The target was a helix-turn-helix transcriptional regulator from Eubacteriales.

Target sequence: MSGDKNCIAENIRAIITKTGVKQKTITERSGFSENDFSNLLNGRKLIRSEYIVPIANALGVTPNDLFAVGDNEKSRQGSGQRV

Starting minibinder: MSEKEKFKKELKETLEILDKLEKFLDEKIFGKKKVTAETILEKANNDEEFKGYKLNYFYVLIQENAGKSKKEIKKNLKKDIKKFKKVIKEFLKR

Structure prediction before any mutation:
Amino acid sequence: MSGDKNCIAENIRAIITKTGVKQKTITERSGFSENDFSNLLNGRKLIRSEYIVPIANALGVTPNDLFAVGDNEKSRQGSGQRV
Amino acid sequence: MSEKEKFKKELKETLEILDKLEKFLDEKIFGKKKVTAETILEKANNDEEFKGYKLNYFYVLIQENAGKSKKEIKKNLKKDIKKFKKVIKEFLKR
Repeated sequence: MSGDKNCIAENIRAIITKTGVKQKTITERSGFSENDFSNLLNGRKLIRSEYIVPIANALGVTPNDLFAVGDNEKSRQGSGQRV
Repeated sequence: MSEKEKFKKELKETLEILDKLEKFLDEKIFGKKKVTAETILEKANNDEEFKGYKLNYFYVLIQENAGKSKKEIKKNLKKDIKKFKKVIKEFLKR
């Protein structure tokens, strides 16, 4: 799944659904346009490493919350839970 | 600890991981003749210094380098890590 960026986007969408935060609030806090942010969520625009902290800040979560993806399908038999 | 303090703690830990990653790249990766995105990931996953660390940022950093040459990978990673550290440091000042 190295080329699939939907995992981070899936986590962002899940946080938005859970919290009810409006996309406009996120874009105002993060500095992304609404079009760019929409493209990040649907996979049309790549989520780059330098976007992670601003997005996490705008959502009111930590960067690790966006990375929960790193554990989802990669390693069930791995070294265990760190979170 | 406040939510702001937890956020900043994670950012500081991320800077430490990025410093280790830069050293790993310079010492164990870019001195070799054969370097691909896949071999970098394999070596990082098996490196004793990274064994207990989450490599989430590394996967994000490397994702565009599949099929790229060593020279391109080195250029891209150095630039991207520097930019990422700059963003982290800006948030730490807030």

All structures and outcomes described here were computed, not measured in an experiment.

## Candidate 1

The first replacements in the binder were K54->L + Y59->V + K83->S + F91->Y. K83 had formed a salt bridge with target E50, and F91 had covered target V53, P54 and N57; the others had no steady partner.

The candidate ranked far lower than the starting design, which remained the template. It had no reliable binding pose, and no single replacement could be blamed.

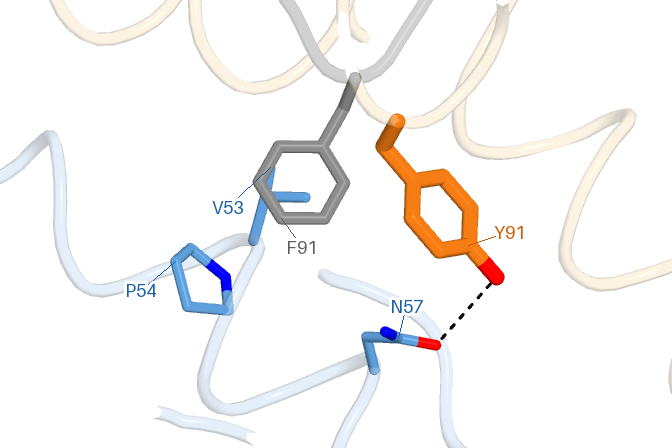
F91->Y beside target V53, P54 and N57, with the old side chain gray, the new one orange and target residues blue. Each close-up shows one of several predicted models, with close polar atoms joined by dashes; the discussion ignores those that don't recur across predictions.

## Candidate 2

Y59->F + K83->E + F84->Q + F91->H revisited three of those positions and added F84, which had rested against target S49.

The calculation strongly disfavored this set and could not place the binder confidently. Glutamate at 83 may have repelled target E50, while losing two phenylalanines probably weakened hydrophobic packing.

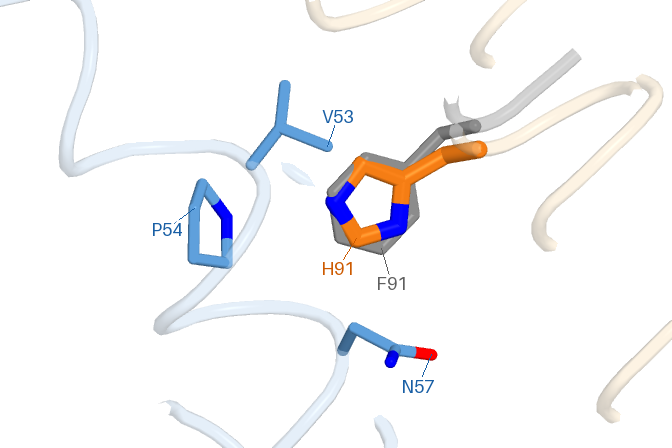
F91->H near target V53, P54 and N57.

## Candidate 3

Next came E10->D + L61->I + E64->Y + K83->Y. E10 had hydrogen-bonded to target T62 and N64, L61 had touched target S49, and E64 and K83 had paired with target R48 and E50, respectively.

This version scored far below the template, with an uncertain pose. Removing both salt bridges and shortening the reach of position 10 were plausible causes.

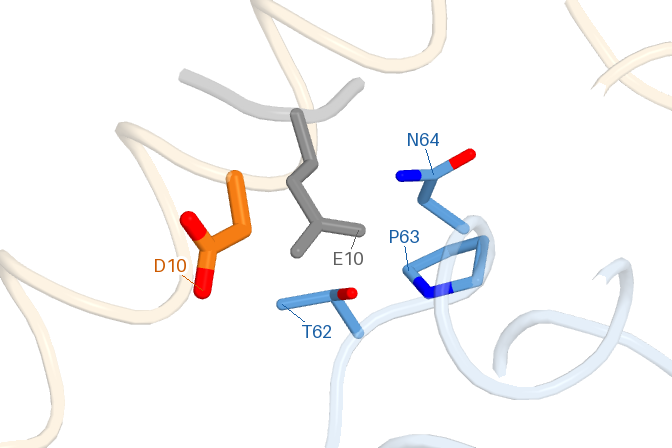
E10->D near target T62, P63 and N64.

## Candidate 4

L11->M + Y57->W + E64->Y + F84->H altered the binder's contacts with target V53 (from L11), I52 and F67 (from Y57), L46 and R48 (from E64), and S49 (from F84).

It was predicted to bind much more weakly. No dependable pose emerged, so crowding by tryptophan and the missing charge at 64 were only possible explanations.

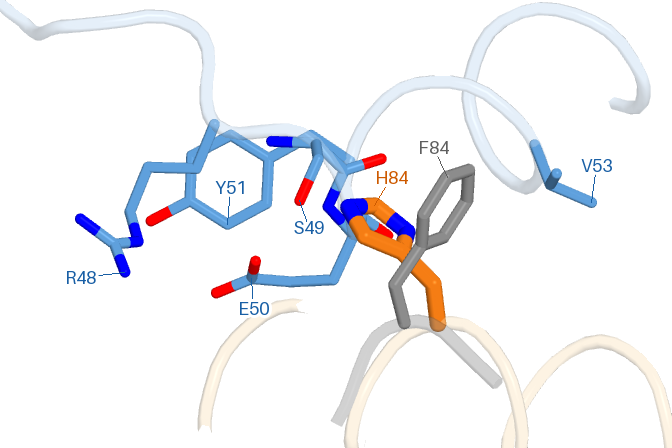
F84->H, overlaid on the template's pose, near target S49, E50 and V53.

## Candidate 5

F7->E changed one residue in the binder's first helix, whose ring had nestled among target V53, A56, N57, V61, T62 and P63.

The replacement was expected to hurt greatly, and it left no well-defined complex. A carboxylate is costly to remove from water, and this largely nonpolar patch probably offered little compensation.

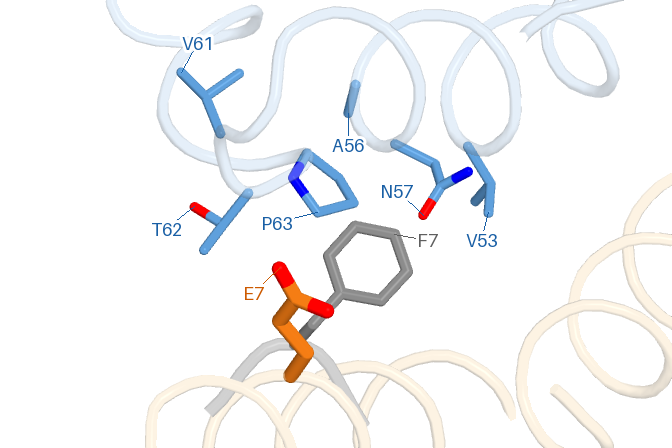
F7->E, overlaid on the template's pose, near target V53, A56, V61 and P63.

## Candidate 6

In G52->S + V60->T + E64->S + K83->E, the valine had lain against target R48, S49 and F67. E64 and K83 had supplied salt bridges, while loop residue G52 had no steady contact.

The candidate ranked far lower and could not be positioned reliably. Losing those ion pairs while making position 60 more polar may have been responsible.

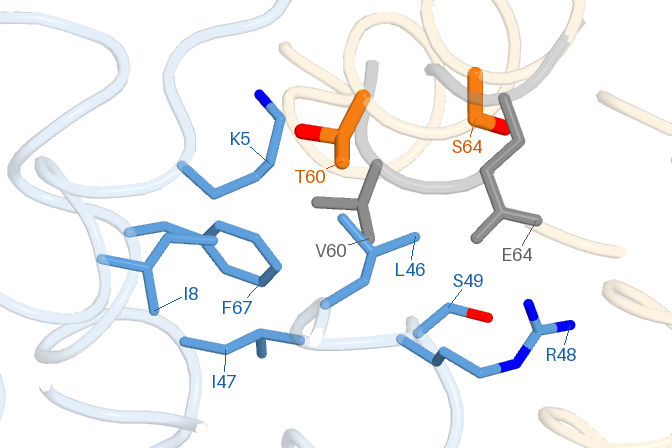
V60->T + E64->S, overlaid on the template's pose, near target L46, R48, S49 and F67.

## Candidate 7

F7->Y added a hydroxyl to the ring seated between target V53 and P63.

The result scored far below the template. The binder shifted, and tyrosine only grazed target V53, N57, V61 and P63. Aromatic character alone seemed insufficient: this site apparently accommodated a polar tip poorly.

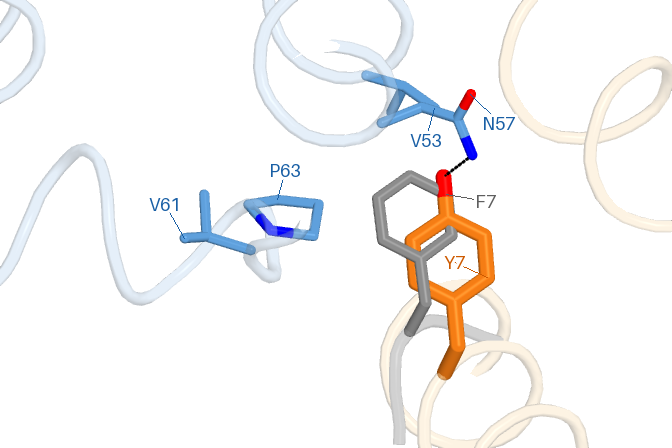
F7->Y near target V53, N57, V61 and P63, with the old binder overlaid on the new pose.

## Candidate 8

V60->Q lengthened the third-helix side chain that had met target R48, S49 and F67.

Weaker binding was predicted. Q60 hydrogen-bonded to the backbone of target I47, but the pose moved, and binder Q63 lost its own bond to that backbone and its contact with target L46. The design seemingly traded one hydrogen bond for another while giving up valine's packing.

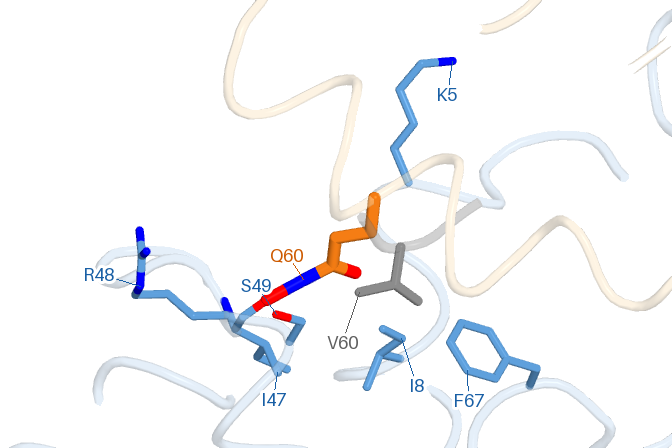
V60->Q near target I47, R48, S49 and F67.

## Candidate 9

K43->R + N46->E + D80->S + F91->Y involved two second-helix residues without steady target contacts, the D80 salt bridge to target R48, and the ring over target V53, P54 and N57.

This combination ranked higher and became the template. S80 made a backbone hydrogen bond to target S49, Y91 kept the ring's contacts, and R43 and E46 remained unengaged. Elsewhere, binder N56 gained a bond to the backbone of target F67, while E10 lost some hydrogen bonding. A subtly better fit may have outweighed the lost salt bridge, but no replacement could be credited alone.

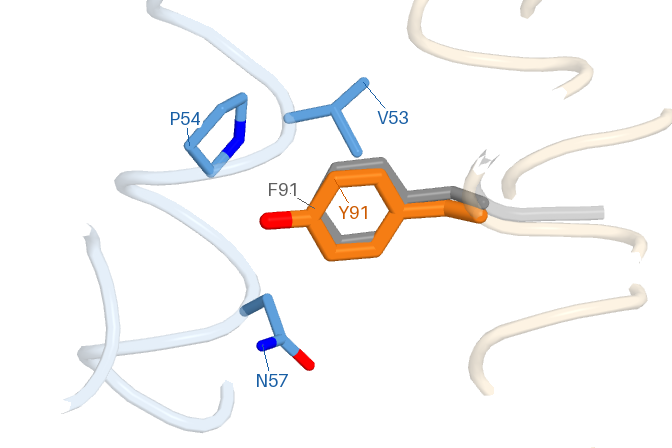
F91->Y near target V53, P54 and N57.

## Candidate 10

F50->L altered a binder loop residue with no steady target contact.

The calculation disfavored it relative to the new template. L50 also lacked a partner, but binder L11 and Y53 lost contacts while F7 and E10 regained some. These mixed changes did not explain the result.

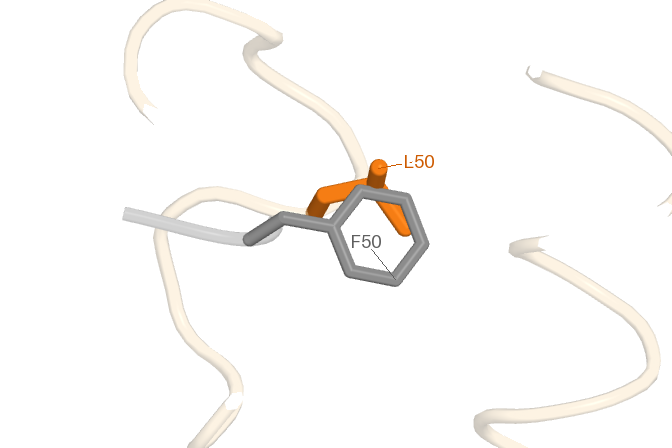
F50->L, with the old binder overlaid on the new pose and no target residue close enough to draw.

## Candidate 11

F84->M replaced a fourth-helix ring that lay against target S49 and I52 in the template.

The candidate scored below the template. In a shifted pose, methionine touched target S49 and E50 but no longer I52. A flexible chain may have braced this region less well than a rigid ring.

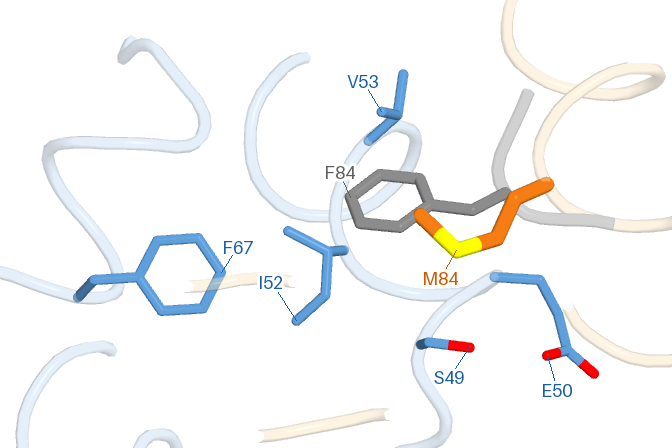
F84->M near target S49, E50 and I52.

## Candidate 12

The next set was G52->H + Y57->R + V87->I + I88->V. Y57 had engaged target N64 and F67, and V87 target E50, V53 and P54. G52 and I88 had merely brushed target D71 and V53, respectively.

Together these were expected to hurt. R57 kept tyrosine's partners, but I87 lost target E50 and the binder moved. Altered shape may have mattered, though the contacts gave no clear cause.

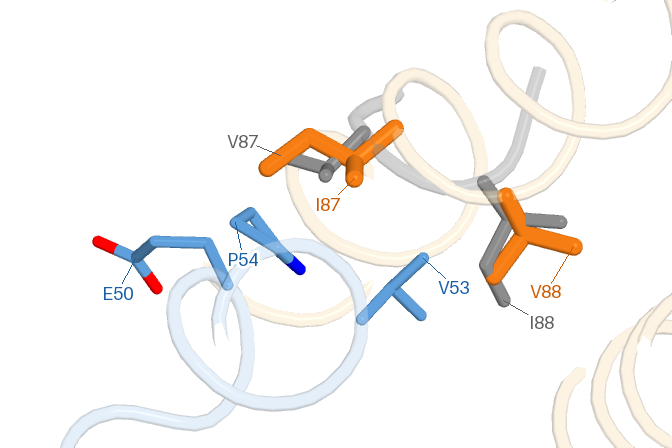
V87->I + I88->V near target E50, V53 and P54.

## Candidate 13

T14->I changed a first-helix residue that had only skimmed target P63 and N64.

The design was predicted to bind more tightly and was carried forward as the template. I14 settled against target P63, as did binder F7, and binder K6 and E10 gained contacts with target T62, although some others disappeared. Isoleucine keeps threonine's branching but is larger and nonpolar, which probably suited the proline ring.

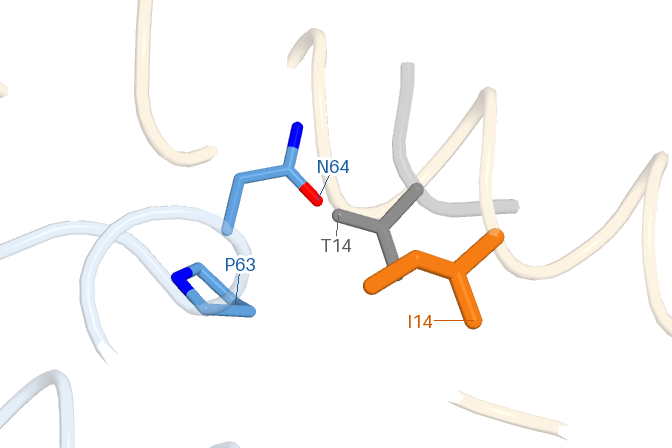
T14->I near target P63 and N64.

## Candidate 14

Y53->F + E64->K + F84->L + Y91->T affected a faint contact with target N64, the salt bridge to target R48, and the rings facing target S49 and P54, respectively.

It ranked far below the updated template, without a trustworthy pose. Lysine may have repelled target R48, and the smaller residues at 84 and 91 probably covered less surface.

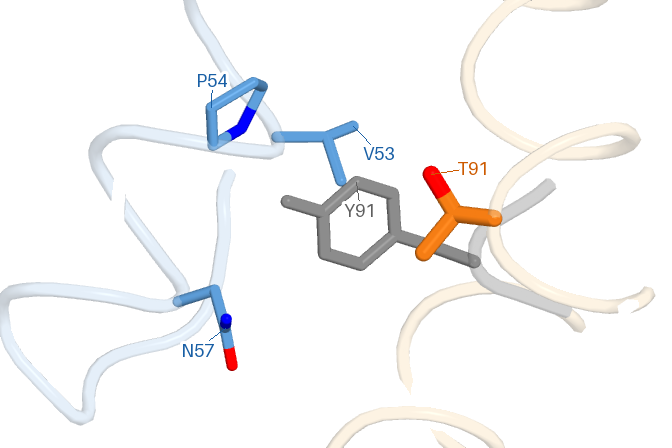
Y91->T near target V53, P54 and N57.

## Candidate 15

F7->Y + Q63->E + V87->E + Y91->E changed three residues around target V53 and P54, plus Q63, which had touched target L46 and bonded to the I47 backbone.

The calculation strongly disfavored it. In a displaced pose, Y7 and E91 hydrogen-bonded to target N57, but position 7 lost its packing against target V53 and A56. E63 lost the backbone bond, plausibly because glutamate lacks glutamine's donor group. Charges at 87 and 91 against target V53 were probably also costly.

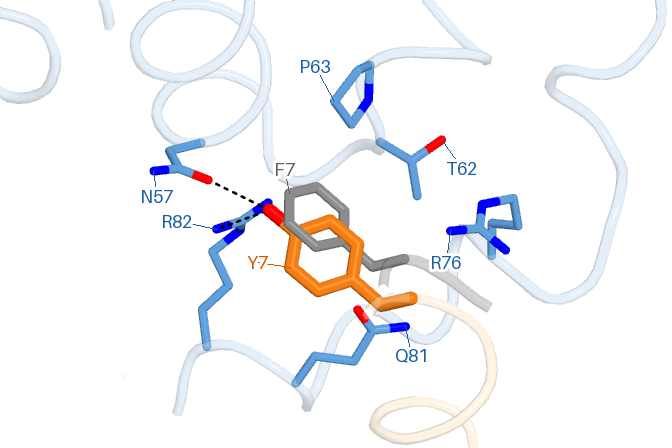
F7->Y near target N57, T62 and P63, with the old binder overlaid on the new pose.

## Candidate 16

E10->S + V60->R + Q63->I + E64->Q altered the polar links to target T62, N64, I47 and R48, along with the valine lodged among target I8, R48, S49, I52 and F67.

Much weaker binding was predicted. S10 still bonded to target N64, but R60 touched only target I8, I63 had no steady partner, and Q64 kept target L46 without the salt bridge. Arginine probably fitted poorly in valine's compact site, though its effect was not isolated.

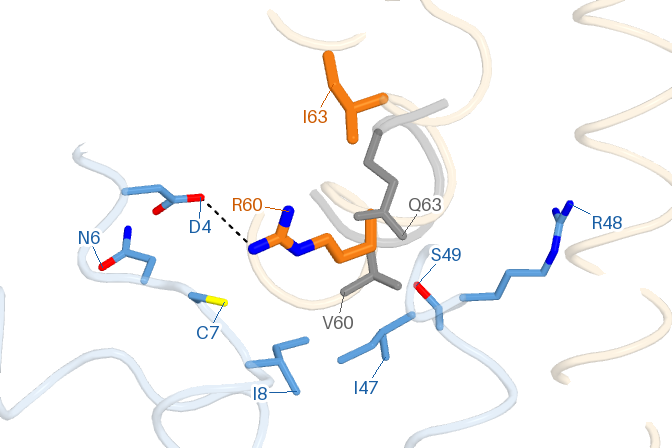
V60->R + Q63->I near target I8, I47, R48 and S49.

## What the predictions favored

Candidate 13 was the best design and ranked far higher than the start, carrying T14->I + K43->R + N46->E + D80->S + F91->Y.

Final sequence: MSEKEKFKKELKEILEILDKLEKFLDEKIFGKKKVTAETILERANEDEEFKGYKLNYFYVLIQENAGKSKKEIKKNLKKSIKKFKKVIKEYLKR

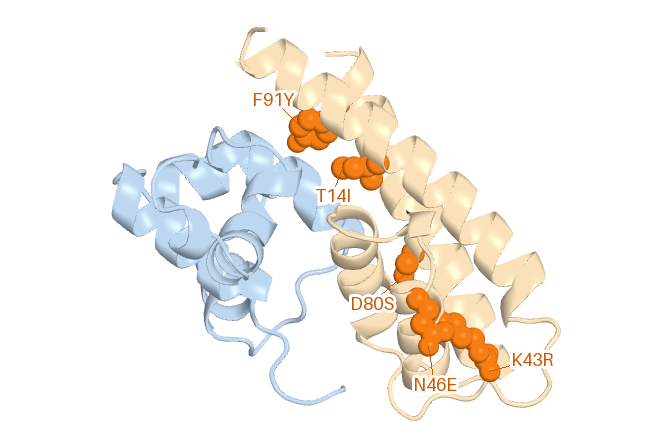
The final complex, with the target pale blue, the binder pale orange and side chains differing from the start as orange spheres.

The predictions favored a binder that covered the target's nonpolar surface with closely fitting side chains. Single replacements gave the clearest evidence: phenylalanine at 7 against target V53, A56 and P63, isoleucine at 14 on target P63, compact valine at 60 near target I52 and F67, and phenylalanine at 84 beside target S49. Binder F50 was also preferred to leucine despite lacking a steady contact.

Evidence from combined replacements was less direct. It supported aromatic residues at 57 and 91, valine at 87, and polar links from E10 to target T62 and N64, from Q63 to the target I47 backbone, and from E64 to target R48. The calculations argued against polar groups at 7 or 60, even where they added a hydrogen bond, and more tentatively against like charges facing target R48 or E50 and carboxylates over target V53 and P54.